The target is an M23 family metallopeptidase from Bacillaceae: MFIRPSKGKIISGFRTKRRPNHHGIDIAQSGKINILAVANGKVSRSYTSKSYGEVIFVVHHINGQTWETVYSHLELGTRKVKVNQLVKQGQLLGYMGDTGYASRQHLHFELHKGRWNFNKTNAVNPLDFIES

The starting nanobody, numbered sequentially like the target: EVQLVESGGGLVQAGGSLRLSCAASGRGIIVNIWGWFRQAPGKERTFVARIKAGSGSTYYADSVKGRFTISRDNAKNTVYLQMNSLKPEDTAIYYCAAKAKDGYGRYGMYWGQGTQVTVSS

Predicted complex (target, then binder):
């Protein structure tokens, strides 16, 4: 079971007609907004990406299924976790920002059933799996 | 193409000061966020400070609060890091980072080549 990764309004959905290559959801809220781990896991990546900006990847193993989550566009300098660090559900990962390919403050959140890969072949609609 | 070039590194005694600069170049570039990161020998690159170019809002790593000051000059497309009360553990390669909009209207994250700071005891 996955919690919501942040407060805010969903401003862009997964692989919509207007954005068929949008492999996650965008959640927006003004102010200082916590970004939370959606489940227990282990940080697989924590770095600055040209496109994702400040980004954290977390691998989860739940009931024999591997998942990977991506938390993008975090505020510069606010990533709180390092590669290989264990995290608990609800743990603060950083703050919502606008780094990378973001024109305004939001979280770009991806959920992969399996491991993340460059072609995003394991990406699924997070709205089918996270709490409302 | 967006390029960031750091300067101002060098050798300094513990307790001393240095001022780093980083200039951004590229046709039509607009920098939105400046950051400084550092990488000590054998360690990961870590965050030092950032400033938002528009608002001037700053944020610092705990290890440098009160000793380092980040500032910018929007007219020169330049960010500065004033480093006071330097300690041997501040020894690192310092990297400038920026979120910027290029001349084609595309946002991206960019890095400089780094400048060495060495603090002797």
């Amino acid at each position: 079971m996955f919690i919501r990764p942040s407060k805010g309004k969903i401003i862009s959905g997964f692989r919509t007609k207007r954005r068929p290559n949008h492999h996650g959801i965008d959640i927006a809220q003004s102010g200082k907004i916590n970004i939370l781990a959606v489940a227990n896991g282990k940080v697989s990546r924590s770095y600055t990406s040209k496109s994702y900006g400040e980004v954290i990847f977390v691998v989860h193993h739940i009931n024999g299924q591997t998942w990977e989550t991506v938390y993008s566009h975090l505020e510069l300098g606010t990533r709180k976790v390092k590669v290989n660090q264990l995290v608990k559900q609800g743990q603060l990962l950083g703050y919502m920002g606008d780094t990378g390919y973001a024109s305004r403050q939001h979280l770009h959140f991806e959920l992969h059933k399996g491991r993340w890969n460059f072609n995003k072949t394991n990406a699924v609609n997070p709205l089918d799996f996270i709490e409302s | 193409e967006v390029q960031l070039v750091e300067s101002g590194g060098g050798l300094v005694q513990a307790g001393g000061s240095l001022r780093l600069s980083c200039a951004a170049s590229g046709r039509g570039i607009i920098v939105n966020i400046w950051g400084w990161f550092r990488q000590a020998p054998g360690k990961e690159r870590t965050f030092v400070a950032r400033i938002k170019a528009g608002s001037g809002s700053t944020y610092y790593a705990d290890s440098v609060k009160g000793r380092f000051t980040i500032s910018r000059d929007n007219a020169k497309n330049t960010v500065y890091l004033q480093m006071n009360s330097l300690k041997p553990e501040d020894t690192a390669i310092y990297y400038c980072a920026a979120k910027a909009k290029d001349g084609y209207g595309r946002y991206g994250m960019y890095w400089g080549q780094g400048t060495q700071v060495t603090v002797s005891s």

All structures and binding outcomes here are computed predictions, not measurements.

## Round 1

I33V/K99V/Y107W changes three binder residues: I33 in CDR1 rests on target L76, while in CDR3, Y107 touches target S103 and K99 pairs with target D98 and hydrogen-bonds to nearby backbone. Predicted affinity falls. The variant has no reliable modelled pose, but valine cannot supply lysine's polar bonds, which may contribute.

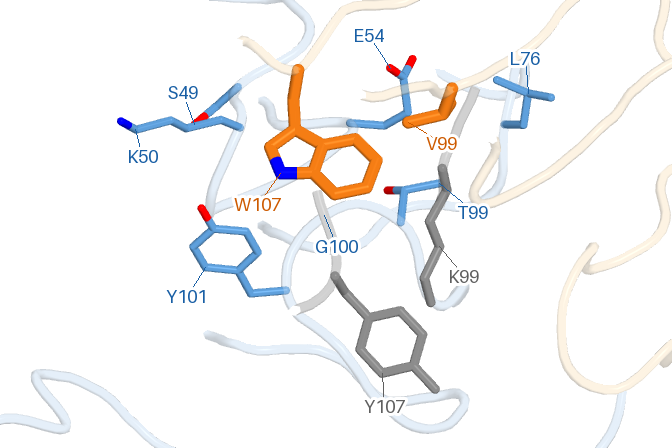
K99V/Y107W near target T99, G100 and Y101, with old side chains gray, new ones orange and target residues blue. Dashes in these pictures mark polar contacts in a single prediction; only those that persist from model to model count as bonds in the text.

## Round 2

R50Y/K99H/Y110Q replaces the binder's salt-bridge partners for target E75 and D98, along with Y110, which lies against target K50. Computed binding goes down sharply. The new contacts are uncertain, though giving up both charge pairs is a plausible cause.

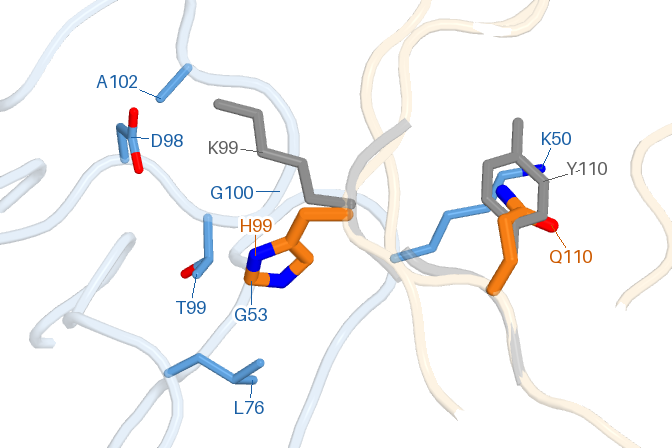
K99H/Y110Q laid onto the parent pose, near target K50 and D98.

## Round 3

I33Q puts an amide in place of the CDR1 isoleucine touching target L76. Predicted affinity rises, and the edit enters the parent sequence. Q33 hydrogen-bonds to target D98, which apparently outweighs losing both the isoleucine's packing and binder Y107's contact with target S103.

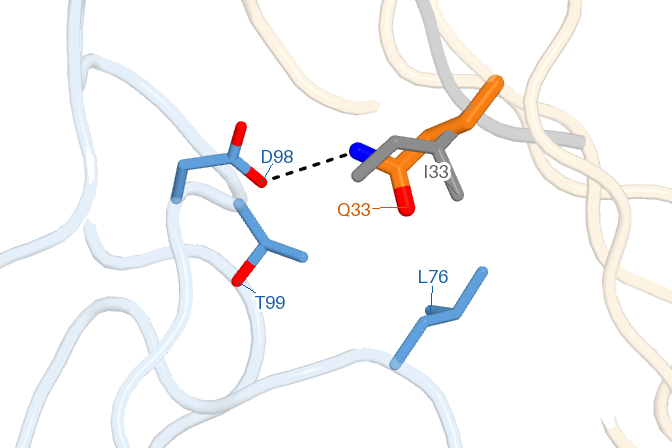
I33Q beside target L76, D98 and T99.

## Round 4

G28S/Q33E/W34Y alters CDR1, where G28 has no steady partner, Q33 bonds to target D98 and W34 grazes target L76. The calculation strongly disfavors the set. No dependable pose emerges; E33 may repel target D98, but its effect is not isolated.

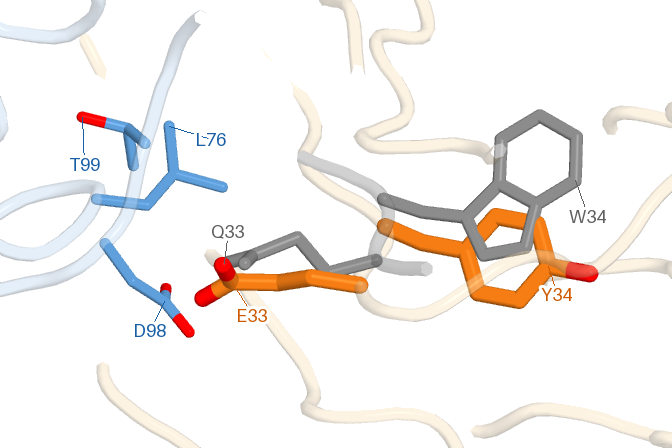
Q33E/W34Y near target L76, D98 and T99.

## Round 5

Y107R exchanges a CDR3 ring that now only brushes target G100 and Y101 for a positive charge. Predicted affinity falls steeply. The variant cannot be placed reliably, and the tyrosine's faint contacts do not explain so large a loss.

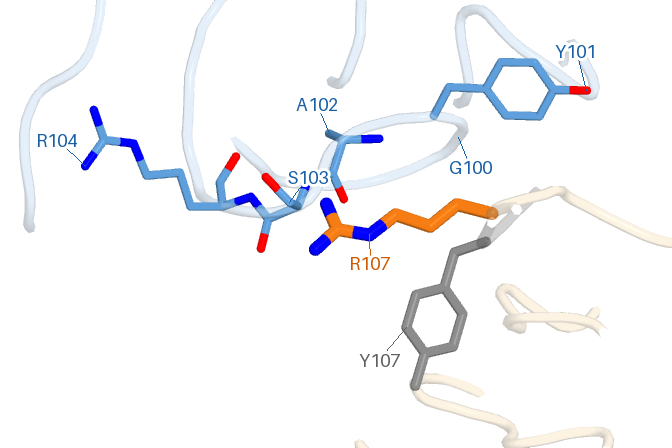
Y107R laid onto the parent pose, alongside target G100 through R104.

## Round 6

In N32H/R50Y/M109Q, binder N32 merely skims target D98, and R50 pairs with target E75. Binder M109 nestles among target T48, S49, K50, T99 and G100. The combination is expected to hurt greatly. Its pose is unresolved, but losing a salt bridge and making a well-packed side chain polar could both be costly.

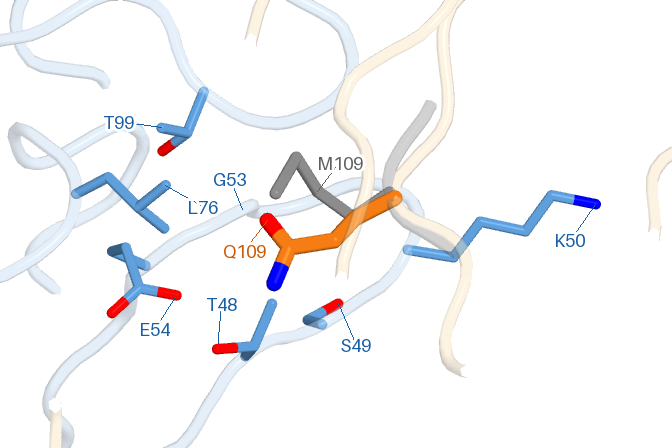
M109Q laid onto the parent pose, near target T48, S49, K50 and T99.

## Round 7

Q33N/G108W shortens the amide bonded to target D98 and enlarges a CDR3 glycine lying lightly against target K50, G100 and Y101. Computed binding goes far down. With no trustworthy pose, either insufficient reach at binder position 33 or crowding at 108 remains possible.

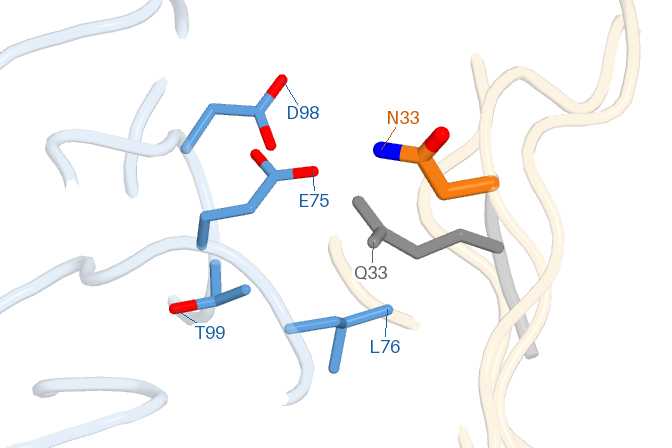
Q33N near target E75, L76 and D98.

## Round 8

K99N/G108L removes the lysine's salt bridge to target D98 and gives the same glycine a branched hydrocarbon side chain. The calculation favors the pair, and both edits are carried forward. N99 hydrogen-bonds to the backbone of target D98 and G100 and touches target T99, while L108 settles against target K50 and S51. Binder M109 loses target G100, but binder K52 gains salt bridges to target E75 and D98. Added packing and these new charge pairs probably compensate for the lost lysine.

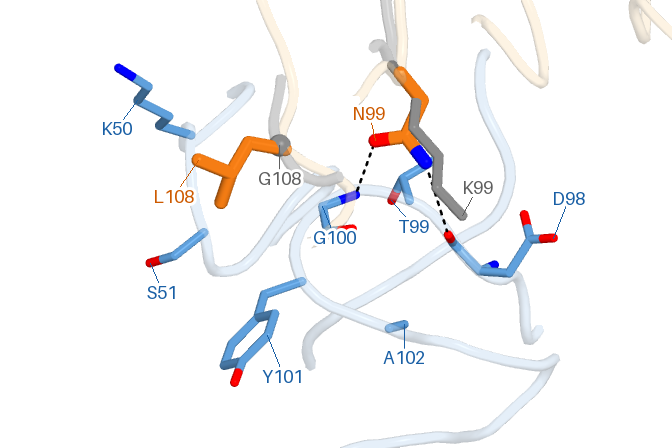
K99N/G108L with target K50, S51, D98 and G100.

## Round 9

R50G/Y59N/Y107L trims three large side chains. In CDR2, R50 pairs with target E75 and leans on target L76, and Y59 covers target G77; in CDR3, Y107 now shares a backbone hydrogen bond with target Y101. Computed binding goes up, making this the parent sequence.

N59 bonds to the backbone of target L76, a residue G50 hardly reaches, and L107 preserves the backbone bond. Binder M109 gains target S49 and G100, while binder Q33 loses its packing on target L76 and binder N99 its bond to target D98. The arginine may be dispensable because binder K52 now also serves target E75.

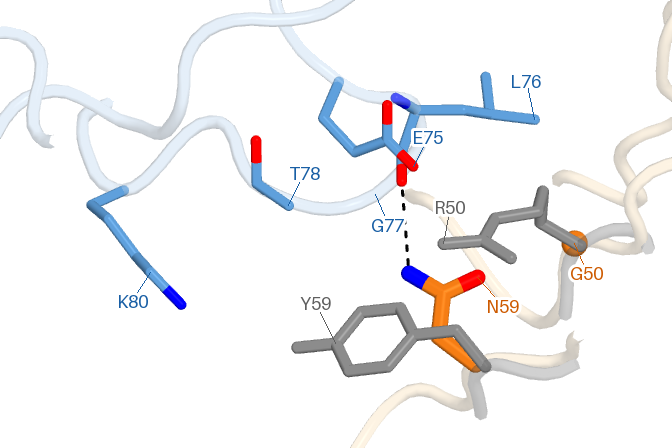
R50G/Y59N near target E75, L76 and G77.

## Round 10

N99R/R106S/Y110F changes CDR3 residues that engage target G100, Y101 and K50, respectively. Predicted affinity falls by a wide margin. The new geometry is unclear; arginine may fit poorly in the asparagine's place, and serine may be too short to reach target Y101.

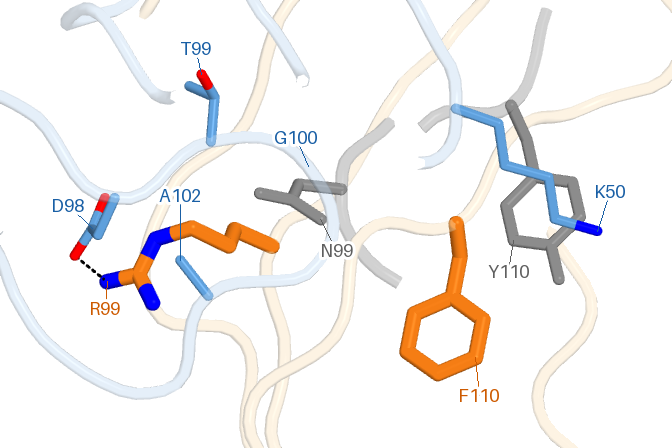
N99R/Y110F near target K50, D98 and G100.

## Round 11

R106L/L108H/M109E replaces the binder's contacts with target Y101, with target K50 and S51, and with the patch around target T48. The set is heavily disfavored by the calculation. No clear pose results, though burying glutamate's charge in the methionine's place is a likely penalty.

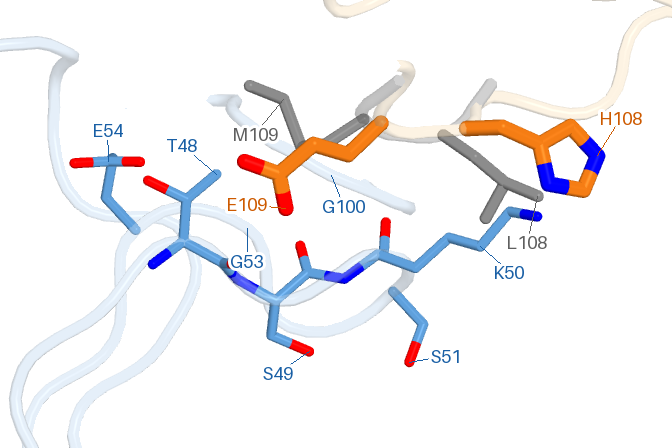
L108H/M109E laid onto the parent pose, near target T48, K50, S51 and E54.

## Round 12

G35R/L107R introduces arginines at a CDR1 glycine grazing target L76 and at the leucine whose backbone bonds to target Y101. Computed binding goes down markedly. The contacts cannot be assigned, but round 5 suggests that R107 alone could be harmful.

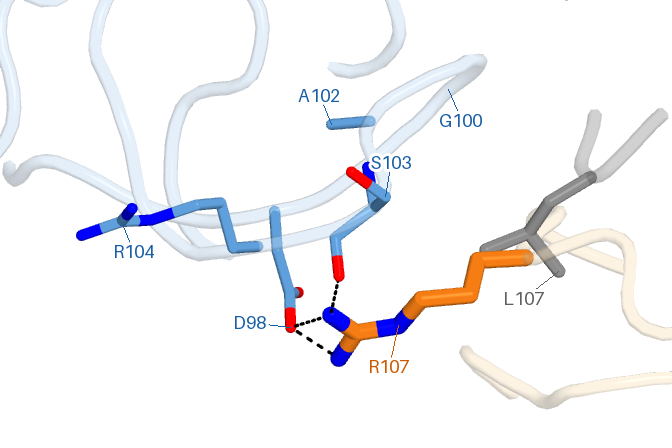
L107R near target G100, A102, S103 and R104.

## Round 13

N99D converts the amide bonded to the backbone of target G100 into a similarly sized acid. This single edit is expected to hurt severely. Although the pose is undetermined, aspartate cannot donate a side-chain hydrogen bond and may repel target D98.

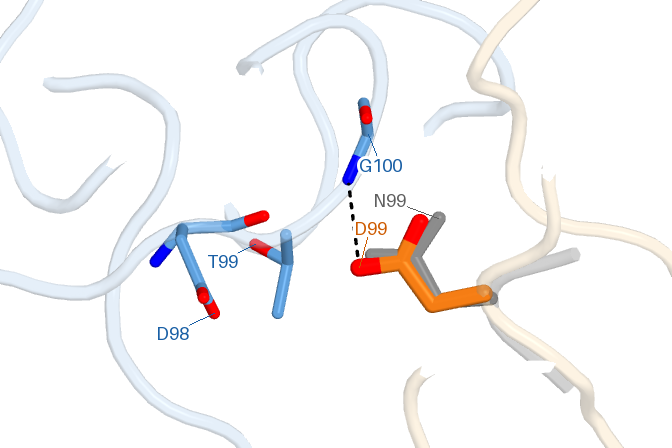
N99D beside target D98, T99 and G100.

## Round 14

R106V/M109D shortens the arginine resting on target Y101 and the methionine lodged between target T48 and G100. Predicted affinity falls sharply. There is no reliable structure to inspect, but the result again fits a preference for nonpolar packing at binder position 109.

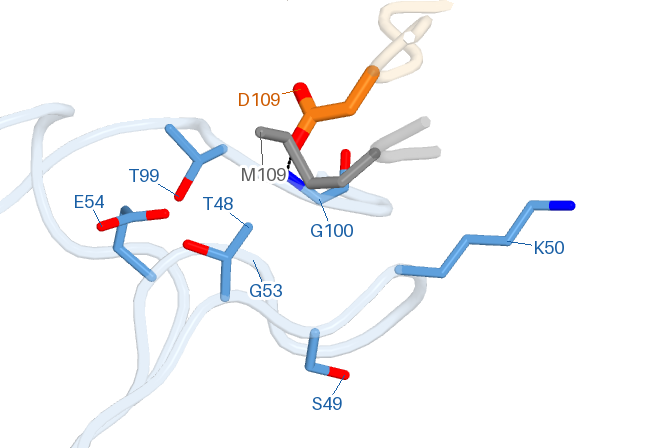
M109D among target T48, S49, K50 and G100.

## Round 15

K52R/L108H changes the CDR2 lysine bridging target E75 and D98 and the leucine against target K50 and S51. The calculation strongly disfavors the pair. R52 keeps both salt bridges, whereas H108 retains only target K50, and binder L107 loses its backbone bond to target Y101. This suggests disturbed CDR3 packing, although neither edit is tested alone.

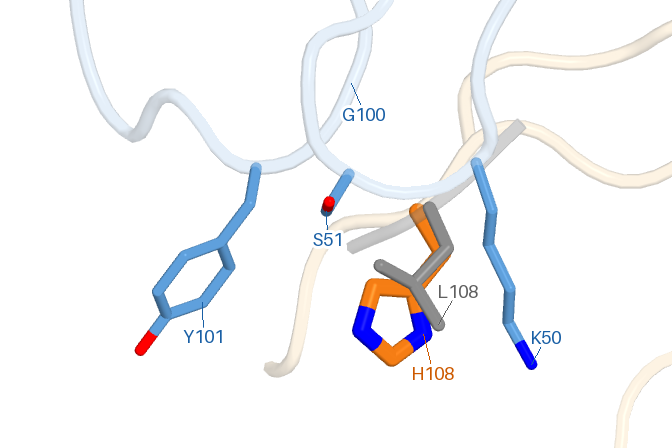
L108H near target K50, S51 and Y101.

## Round 16

N99K restores the original lysine where asparagine touches target T99 and bonds to target G100. Computed binding goes down steeply. No dependable pose is found; perhaps lysine no longer fits now that binder K52 engages target D98. The reversal isolates a predicted preference for asparagine in this parent sequence.

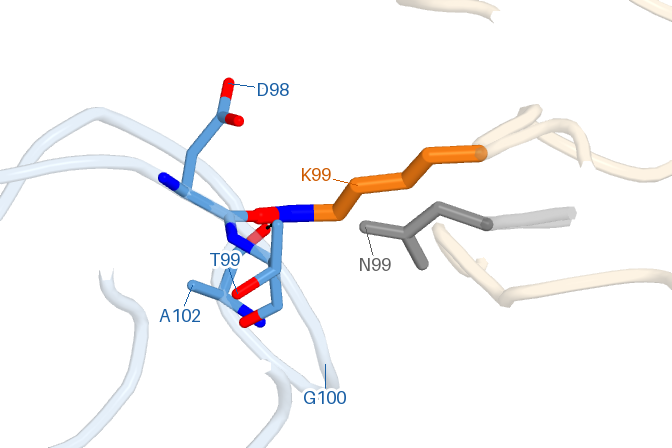
N99K near target D98, T99, G100 and A102.

## What the predictions favor

The best design comes from round 9 and carries I33Q/R50G/Y59N/K99N/Y107L/G108L, with a confidently modelled interface and predicted binding far better than the start: EVQLVESGGGLVQAGGSLRLSCAASGRGIIVNQWGWFRQAPGKERTFVAGIKAGSGSTNYADSVKGRFTISRDNAKNTVYLQMNSLKPEDTAIYYCAANAKDGYGRLLMYWGQGTQVTVSS

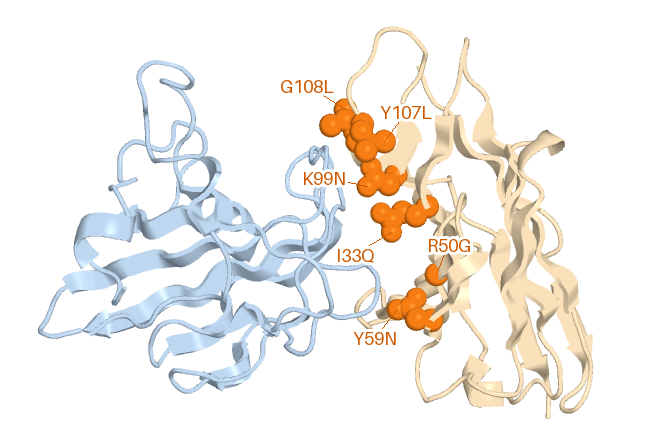
The final complex, with the target pale blue, the binder pale orange and side chains that differ from the start as orange spheres.

The predictions favor neutral amides at binder positions 33, 59 and 99: glutamine to reach target D98, and asparagines to meet the backbone of target L76 and G100. Single edits support Q33 and N99, while N59 is supported only as part of a group. A positive residue at binder position 52 pairs with target E75 and D98.

Around these polar links, the models favor nonpolar packing. Binder L108, M109, Y110 and framework W111 cover target T48 through S51, and framework F37 and F47 cover the region of target L76. Target Y101 meets the side chain of binder R106 and the backbone of binder L107.

The clearest things to avoid in the binder are arginine at 107 and, in the final setting, aspartate or lysine at 99. Glutamate at 33, histidine or tryptophan at 108, and polar or acidic residues at 109 also appear unfavorable, though that evidence comes only from combined edits.